An asparagine, flanked by an isoleucine and a pair of tyrosines, sits in a loop of our target, a bacterial Rrf2 family transcriptional regulator. Nearby are helices rich in charged side chains. The binder was an antibody Fv, and each variant was made from the best design so far. All structures and binding outcomes here came from computational prediction, and none was measured.

Target sequence: MLSKKTKYAFQALIYLNKNRDQSPILISTIASSTNISKKFLENILLDLKKAGILGSKMGKGGGYFLMKDPENIPMASVIRLFSGPIALVPCVSINYYERCSDCADEETCKLHDVMLDVRDQSLRILEGKTLADLC

Starting antibody: VH: QVQLQQSGAELVKPGASVKISCKASGVTSNYYWTNWVKQRPGKGLEWIGQIYPENGHTNYNGKFKGKATLTADKSSSTAYMQLSSLSSEDSAVYFCARNPDTEIPGLGDYWGQGTSVTVSS VL: DIQMTQTTSSLSASLGDRVTISCRASQDTKKGVNWYQQKPDGTVKLLIYYTDLLVSGVPSRFSGSGSGTDYSLTISNLEQEDIATYFCQQSKRRPYTFGGGTKLEIK

Predicted structure:
């Protein structure tokens, strides 16, 4: 299940993309327009900035802006940043792999095979869809 | 930028062992698979196996079980492949590959320059 | 094991041409197919993953398609730097396996 933080991150990114001509945009404007508390939004925007998705400008005329074209921001990258690995079990995670403690042999585990298929289908969609597709 | 630097070419005698290194630079974590690939002239590419440096888990192609041993030193961001009981069939270029920043299934988008191993009789 | 077959071992084409390289799997890979480029100097790059997803920084003249057991790589507006050998690779299950490669030459 997507985290609340992830959903708000998408809402903020959609707003910033739709209003790109008005960038940089103040956090207070983003918060009021998305109906997200400024407190939650501060943490989200900072994390997006640390990931290189957003930039910020201080002072008069400052605010947040997209650092990447929206077609270069896959949904999967935002989801991984706030919700963690795109995998229902750790043994099918590419970037946060753990062997499941209850799986005797991964090579013959049918649950592993099914969860690989779920991961691959989900990941194909989420890597292929971008911020541009959400606007 | 992620870069994979492999150790230099090896000329070895039959029956010996060789250990190839693959050092990653431009990374800060061990949350990635490092894959190893063999390329012989006219034989194409063969996946040897993979190692997850964070916890040392390995998966091998059955064709290379007993031939290849994969290890990693997560403190130095270096993966190793040891080839044992070398024969002329082991003469090849060996690549390491990884995907540190995206979830690309298979081998990933960063490849080392390759290490040539020549087994001379 | 899933076997990957590239029946065309080499192709000759002119600059600006559109070429298509085929790859067939011995069983359904559910779009888990990647495409690699190996330049004459031996360097290998991933071009496409999950059948049709372009790796960031790869020119848009590269595209992939397919489903089930039949997959292809298409290069439009062929350029000199596209001289390389192209490999398909199934990523559905271990052991990961490659096609035999297709060498592309410019006339």
């Amino acid at each position: 299940m997507l985290s609340k933080k992830t959903k708000y991150a998408f809402q903020a990114l959609i707003y910033l993309n739709k209003n790109r001509d008005q960038s940089p945009i103040l956090i207070s404007t983003i918060a009021s327009s998305t109906n997200i508390s400024k407190k939650f939004l501060e943490n989200i925007l900072l994390d997006l900035k640390k990931a290189g998705i957003l930039g910020s400008k201080m002072g008069k005329g400052g605010g947040y802006f997209l650092m990447k074209d929206p077609e270069n921001i896959p949904m999967a990258s935002v989801i991984r940043l706030f919700s963690g690995p795109i995998a229902l079990v750790p043994c099918v995670s590419i970037n946060y792999y753990e062997r499941c403690s209850d799986c005797a042999d991964e090579e013959t585990c049918k649950l592993h095979d099914v969860m690989l298929d779920v991961r691959d289908q989900s990941l194909r969609i989420l890597e292929g869809k971008t911020l541009a597709d959400l606007c | 930028q992620v870069q994979l630097q492999q150790s230099g070419a090896e000329l070895v005698k039959p029956g010996a062992s060789v250990k190839i290194s693959c050092k990653a630079s431009g990374v800060t974590s061990n949350y990635y698979w490092t894959n190893w690939v063999k390329q012989r002239p006219g034989k194409g590419l063969e996946w040897i196996g993979q190692i997850y440096p964070e916890n040392g888990h390995t998966n091998y192609n059955g064709k290379f079980k007993g031939k290849a041993t994969l290890t990693a030193d997560k403190s130095s961001s270096t993966a190793y492949m040891q080839l044992s009981s070398l024969s002329s069939e082991d003469s090849a270029v060996y690549f390491c590959a990884r995907n540190p920043d995206t979830e690309i299934p298979g081998l990933g988008d960063y490849w080392g320059q390759g290490t040539s191993v020549t087994v001379s009789s | 094991d899933i076997q990957m077959t590239q029946t065309t071992s080499s192709l000759s084409a002119s600059l600006g041409d559109r070429v298509t390289i085929s790859c067939r799997a011995s069983q359904d890979t559910k779009k888990g197919v990647n495409w690699y480029q190996q330049k004459p100097d031996g360097t290998v790059k991933l071009l496409i993953y999950y059948t049709d997803l372009l790796v960031s920084g790869v020119p848009s003249r590269f595209s992939g398609s397919g489903s089930g057991t039949d997959y292809s790589l298409t290069i439009s507006n062929l350029e000199q730097e596209d001289i390389a050998t192209y490999f398909c690779q199934q990523s559905k299950r271990r052991p990961y396996t490659f096609g035999g490669g297709t060498k592309l030459e410019i006339k």

Positions are numbered sequentially along each chain, without an antibody numbering scheme.

## Heavy-chain E103 and light-chain K92

The first variant combined heavy-chain E to S at position 103, in CDR-H3, with light-chain K to N at position 92, in CDR-L3. It scored below the starting design. Both mutations replaced a charge with a smaller polar group, but neither antibody could be placed reliably on the target, so contacts could not explain the drop.

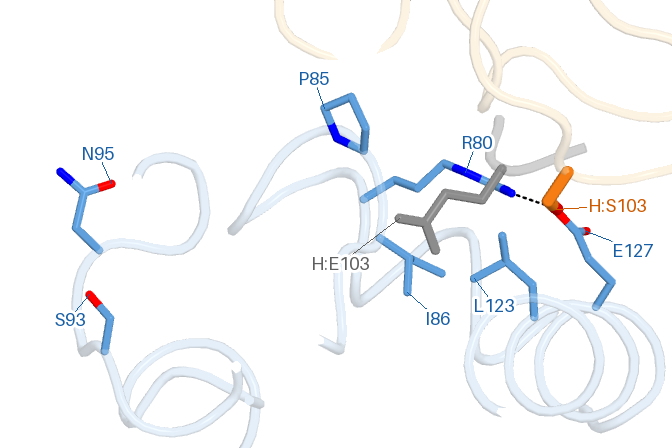
Heavy-chain E to S at position 103, with the old side chain in gray, the new one in orange, and target residues including R80, N95 and L123 in blue. Here and below, any dashes link polar atoms that lie close in one sampled model; the text counts only contacts that most of the models share.

## Light-chain Y49

Changing Y to V at position 49 of the light-chain framework was predicted to diminish binding. An aromatic ring gave way to a short, branched side chain. The binding geometry was uncertain before and after, leaving the cause open, and the starting design was kept.

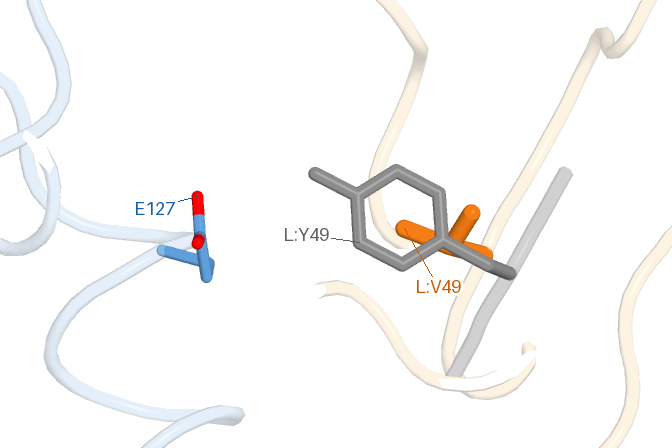
Light-chain Y to V at position 49, beside target E127.

## Heavy-chain Y52

In CDR-H2, heavy-chain Y to N at position 52 scored below the start. Asparagine can form hydrogen bonds but lacks tyrosine's reach and flat surface. Without a dependable model of either complex, no particular contact could be blamed.

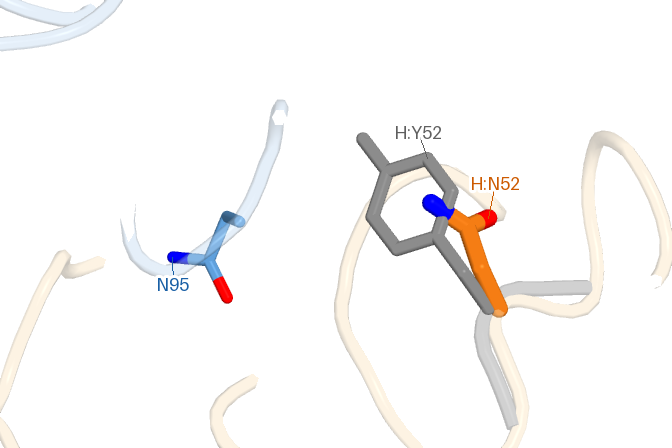
Heavy-chain Y to N at position 52 near target N95, with the old binder laid onto the new pose.

## Position 31 in both chains

Heavy-chain Y to N at position 31, in CDR-H1, came with light-chain K to F at position 31, in CDR-L1. The pair was predicted to boost binding, and this variant became the best design so far.

The antibody now took up a credible position. Light-chain F31 rested against target R124, in a helix, while heavy-chain N31 only brushed I94, N95 and Y96 in the target loop. An aromatic ring can lie along an arginine, whereas lysine would bring a repelling charge. That may have helped, but so may the loss of bulk on the heavy chain, and the two effects were not separated.

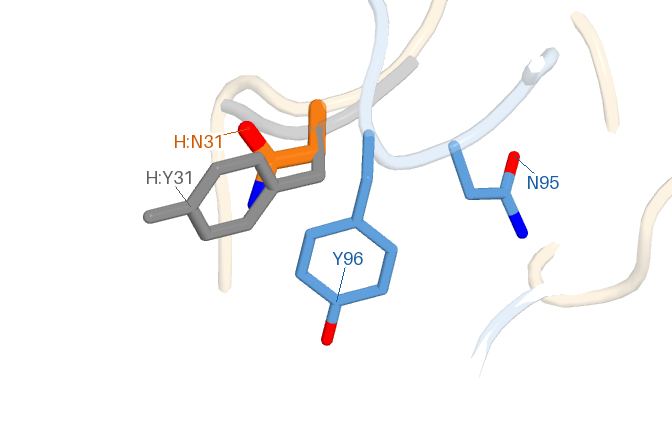
Heavy-chain Y to N at position 31, with target N95 and Y96.

## Heavy-chain Y52 and light-chain F31

Next, heavy-chain Y to W at position 52 was paired with light-chain F to A at position 31. The combination was predicted to be severely damaging and was discarded.

Heavy-chain Y52 had hydrogen-bonded to the target backbone at N95, Y96 and Y97 and leaned against Y97, while light-chain F31 had covered target R124. After the swap, the antibody had no convincing placement. Tryptophan is larger and lacks the hydroxyl, and alanine offers little packing surface, so either mutation could have been responsible.

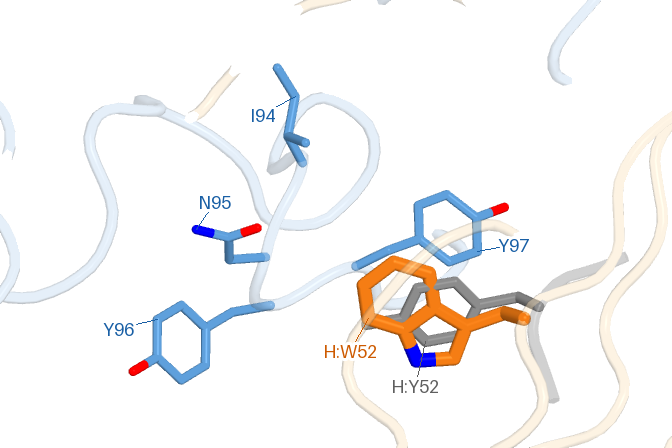
Heavy-chain Y to W at position 52, alongside the target loop from I94 to Y97.

## Light-chain G32

A single CDR-L1 mutation, light-chain G to V at position 32, was predicted to be advantageous and was carried forward.

Glycine had made no consistent contact, whereas valine packed against target D120. Elsewhere, heavy-chain N31, P100 and E103 gained backbone hydrogen bonds to target N95, although light-chain L53 lost its packing on target R124. Valine probably filled a small gap against the helix, and it may also have stiffened CDR-L1 and adjusted how the whole antibody sat.

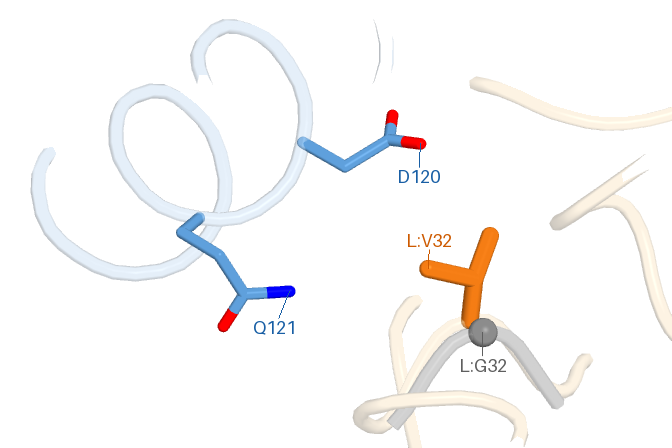
Light-chain G to V at position 32, next to target D120 and Q121.

## Light-chain V32

At the same light-chain site, V to Y at position 32 scored far below the best design so far. Valine had fitted against target D120, but with tyrosine the complex could no longer be modelled with confidence. Taken with the glycine result, this suggested a space that takes a compact side chain and has no room for a large ring. Valine stayed.

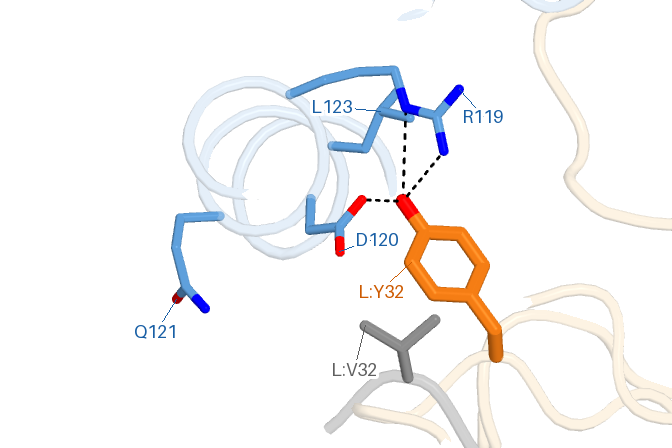
Light-chain V to Y at position 32, among target R119, D120, Q121 and L123.

## Heavy-chain E103 and light-chain F31

Heavy-chain E to I at position 103, together with light-chain F to L at position 31, was predicted to diminish binding. Neither was kept.

The glutamate had packed against target R80, P85, I94, N95 and L123, with hydrogen bonds to I86 and N95. Isoleucine still met target R80, I94 and N95 and made a backbone hydrogen bond to R80, but gave up the rest. Heavy-chain N31 and P100 also lost their bonds to target N95. Light-chain L31 still lay against target R124, so the contacts pointed toward the loss of glutamate's length and polar tip, though leucine may have contributed.

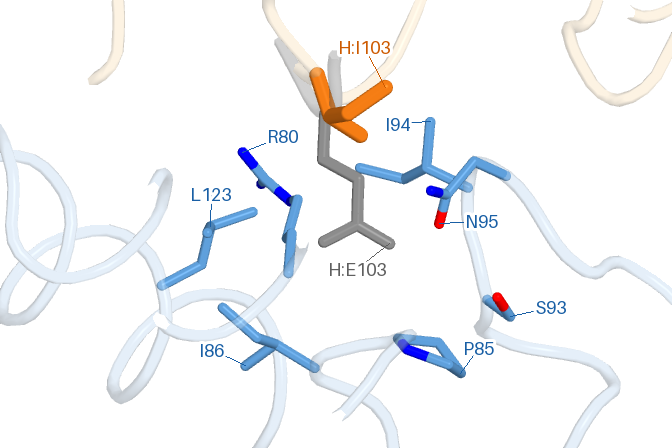
Heavy-chain E to I at position 103, with target residues including R80, I86, I94, N95 and L123.

## Heavy-chain D101

Reversing a CDR-H3 charge, heavy-chain D to R at position 101, was predicted to be tolerated, with no gain to carry forward.

Aspartate had bonded to target N95 through its backbone, and arginine only grazed that residue. Heavy-chain W33 gained packing on target I94, while hydrogen bonds disappeared from heavy-chain P100 and E103 to target N95 and from light-chain R93 to target D113. The contacts did not fully explain the even result, but the charge here seemed to matter little.

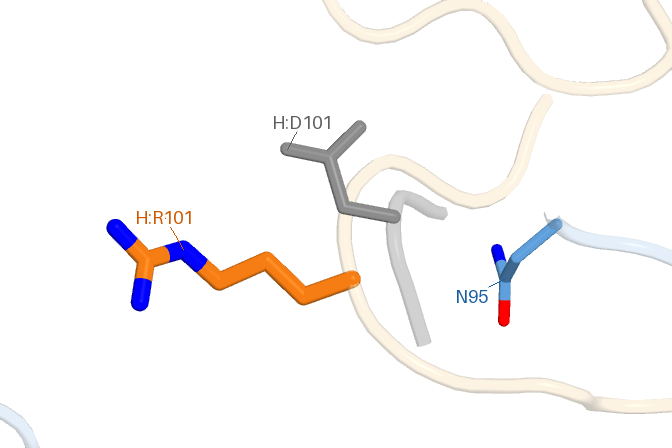
Heavy-chain D to R at position 101, near target N95.

## Light-chain R93

In CDR-L3, light-chain R to Y at position 93 scored about level with the best design so far, and arginine was retained.

R93 had formed salt bridges with target D113 and D117, as well as packing and hydrogen bonding with D113. Tyrosine made no lasting contact, and light-chain K30 lost its bond to target Q121. New packing may have compensated: light-chain F31 reached target D120 and Q121, and light-chain L53 returned to target R124. Salt bridges can be worth less than they appear, since charges must shed water to pair up.

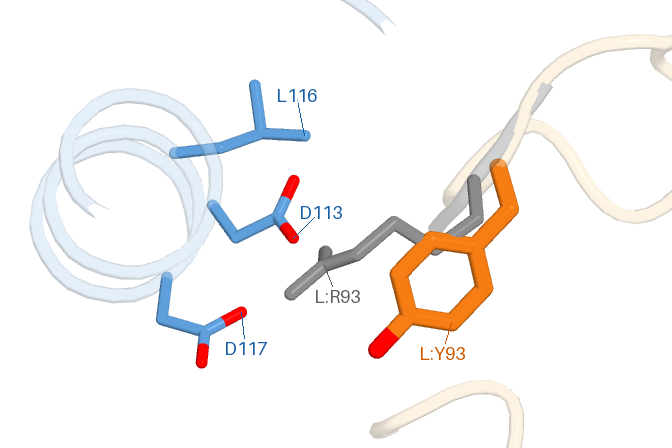
Light-chain R to Y at position 93, with target D113, L116 and D117.

## Heavy-chain P100 and D109

Two heavy-chain mutations in CDR-H3, P to G at position 100 and D to P at position 109, were together predicted to boost binding. Both entered the best design so far.

Glycine made only glancing contact with target N95, where proline had formed a backbone hydrogen bond, and position 109 had no steady contact in either form. Around them, heavy-chain Y32 and W33 gained packing on target N95 and I94, respectively, and heavy-chain D101 gained a backbone bond to target R80. Heavy-chain N31, N55 and E103 lost hydrogen bonds to the target loop. Glycine frees a backbone and proline restricts it, so the pair plausibly reshaped CDR-H3 and let its neighbors settle closer.

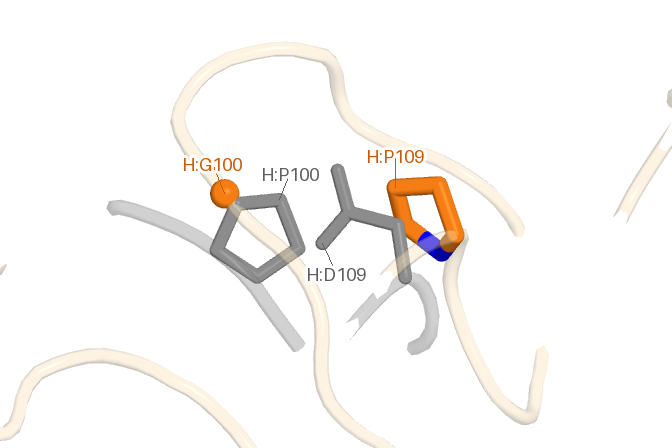
Heavy-chain P to G at position 100 and D to P at position 109, with no target residue close enough to draw.

## Heavy-chain N31 and G100

This variant changed heavy-chain N to D at position 31 and G to P at position 100. It scored below the best design so far and was set aside.

Both old residues had only skimmed the target. Both new ones made backbone hydrogen bonds to target N95, D31 packed on target Y96, and further contacts appeared elsewhere. However, heavy-chain D101 lost its bond to target N95, and heavy-chain E103 lost bonds to target N95 and E127. Restoring proline may have constrained CDR-H3 unfavorably, though the added negative charge could also have played a part.

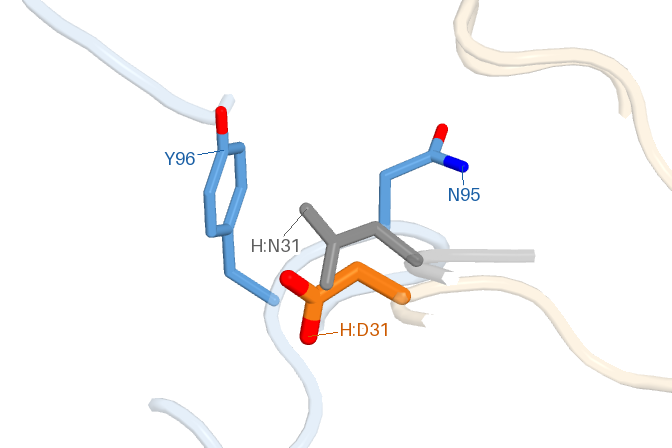
Heavy-chain N to D at position 31, beside target N95 and Y96.

## Heavy-chain N55 and light-chain F31

Heavy-chain N to I at position 55, in CDR-H2, and light-chain F to E at position 31 left predicted binding about the same. They were not adopted.

Isoleucine packed on target Y97, which asparagine had scarcely reached. Glutamate preserved the packing against target R124 and added a salt bridge to it. Light-chain K92 also paired with target D117, but light-chain K30 lost its bond to target Q121 and light-chain R93 its packing on target D113. In this combination, an acid seemed as acceptable a partner for R124 as a ring.

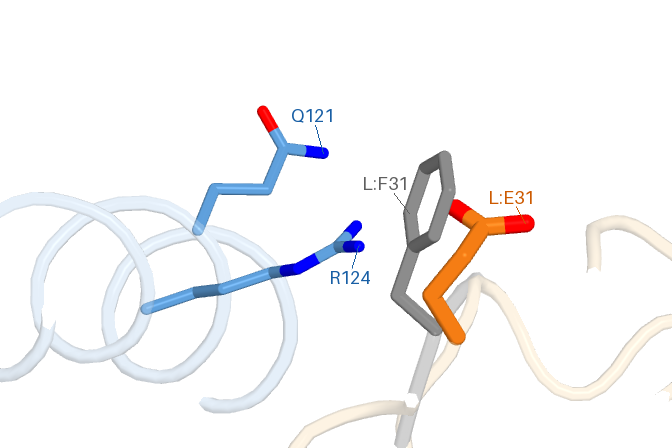
Light-chain F to E at position 31, with target Q121 and R124.

## Tryptophans at heavy-chain 32 and light-chain 49

Heavy-chain Y to W at position 32, in CDR-H1, plus light-chain Y to W at position 49 was predicted to diminish binding sharply. Both tyrosines stayed.

Heavy-chain W32 spread from target N95 onto I94. Light-chain W49 pressed against target L123, R124 and E127, where tyrosine had hardly touched E127. Despite these and other gains, hydrogen bonds were lost from heavy-chain D101 and E103 to target N95 and from light-chain K30 to target Q121. One or both larger rings may have wedged the surfaces out of alignment.

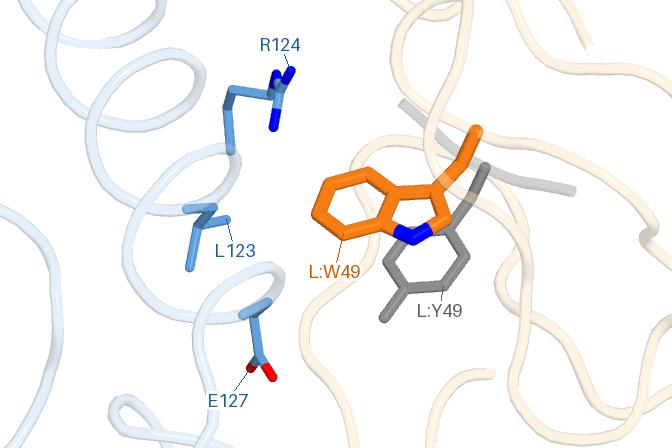
Light-chain Y to W at position 49, with target L123, R124 and E127.

## Another pair at heavy-chain 32 and light-chain 49

Heavy-chain Y to D at position 32 with light-chain Y to F at position 49 was predicted to be tolerated, leaving the best design so far unchanged.

Aspartate gave up most of tyrosine's contact with target N95, while phenylalanine packed on target E127. Heavy-chain N31 and Y52 picked up contacts with target Y96 as others faded, including heavy-chain W33 on target I94. Given the valine and tryptophan variants, light-chain position 49 seemed best suited to a single ring, although only valine was tested alone.

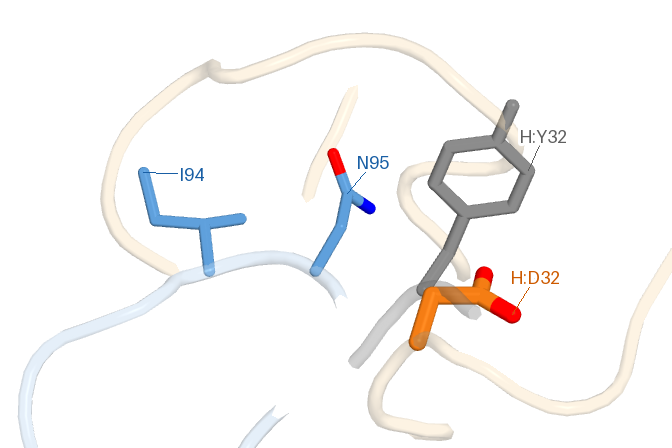
Heavy-chain Y to D at position 32, near target I94 and N95.

## Light-chain K30 and Y50

The light-chain mutations K to H at position 30, in CDR-L1, and Y to K at position 50, in CDR-L2, were predicted to be highly damaging and were dropped.

K30 had bonded to target Q121 through its backbone. Y50 had lain across target D120, L123 and R124, with hydrogen bonds to D120 and R124. The variant had no trustworthy binding geometry. Losing that ring and putting a positive charge near R124 seemed the likelier cause, but histidine's share was unknown.

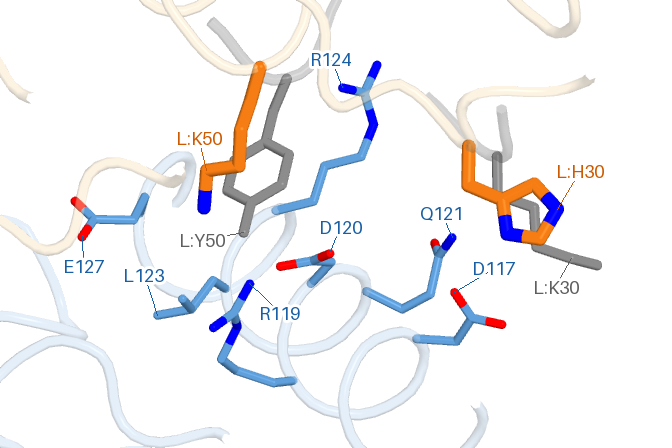
Light-chain Y to K at position 50 and K to H at position 30, with target residues including D120, Q121, L123 and R124.

## Heavy-chain Y52 and light-chain V32

With heavy-chain Y to R at position 52 and light-chain V to E at position 32, the variant scored far below the best design so far.

Tyrosine had packed on target Y97 and bonded to the backbone of N95 and Y97, and valine had sat against target D120. No reliable complex emerged with their replacements. Arginine may have been a poor substitute for the rigid ring, and glutamate would have brought a negative charge up to an aspartate.

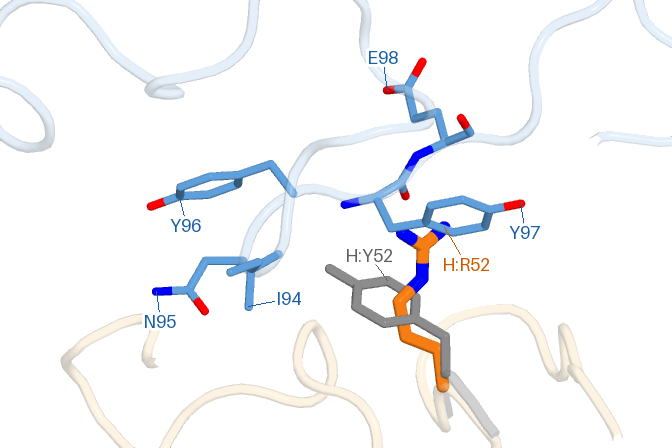
Heavy-chain Y to R at position 52 beside target I94 to E98, with the variant laid onto the earlier design's pose.

## The resulting design

The best design overall carried heavy-chain Y to N at position 31, P to G at position 100 and D to P at position 109, plus light-chain K to F at position 31 and G to V at position 32. It scored far above the start, and its interface was predicted with moderate confidence.

Final antibody: VH: QVQLQQSGAELVKPGASVKISCKASGVTSNNYWTNWVKQRPGKGLEWIGQIYPENGHTNYNGKFKGKATLTADKSSSTAYMQLSSLSSEDSAVYFCARNGDTEIPGLGPYWGQGTSVTVSS VL: DIQMTQTTSSLSASLGDRVTISCRASQDTKFVVNWYQQKPDGTVKLLIYYTDLLVSGVPSRFSGSGSGTDYSLTISNLEQEDIATYFCQQSKRRPYTFGGGTKLEIK

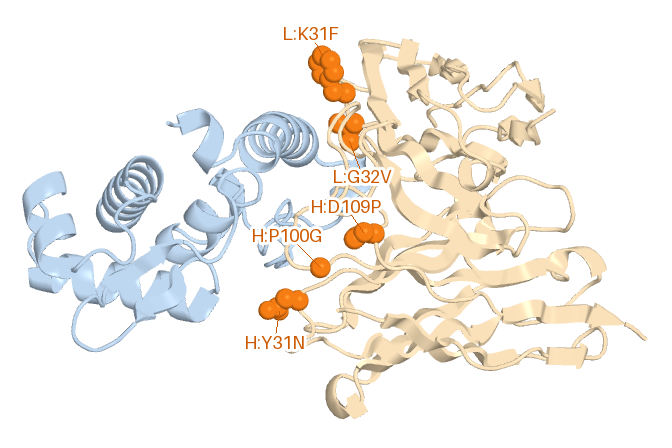
The whole final complex, with the target in pale blue, the binder in pale orange, and side chains that differ from the start as orange spheres.

## What this target wants

At the target's I94 to Y97 loop, the predictions favored heavy-chain aromatics, especially a tyrosine at position 52 that both packs and bonds to the backbone. Every variant replacing it scored lower. Heavy-chain W33, H57 and the more replaceable Y32 supported it. In CDR-H3, they favored glutamate at 103, reaching target R80 and N95, and the pairing of G100 with P109.

Along the target helix, the predictions favored a compact light-chain valine at 32 against target D120, and a light-chain tyrosine at 50 across target D120, L123 and R124. Light-chain position 31 accepted phenylalanine or, in one paired variant, glutamate against target R124, which light-chain D52 and L53 also engaged. Light-chain R93 and R94 met acidic target residues, though R93 was dispensable.

The predictions argued against a large ring, and probably an acid, at light-chain 32, and against tryptophans together at heavy-chain 32 and light-chain 49. Extra packing did not pay in the variants where heavy-chain D101 and E103 lost their bonds to target N95.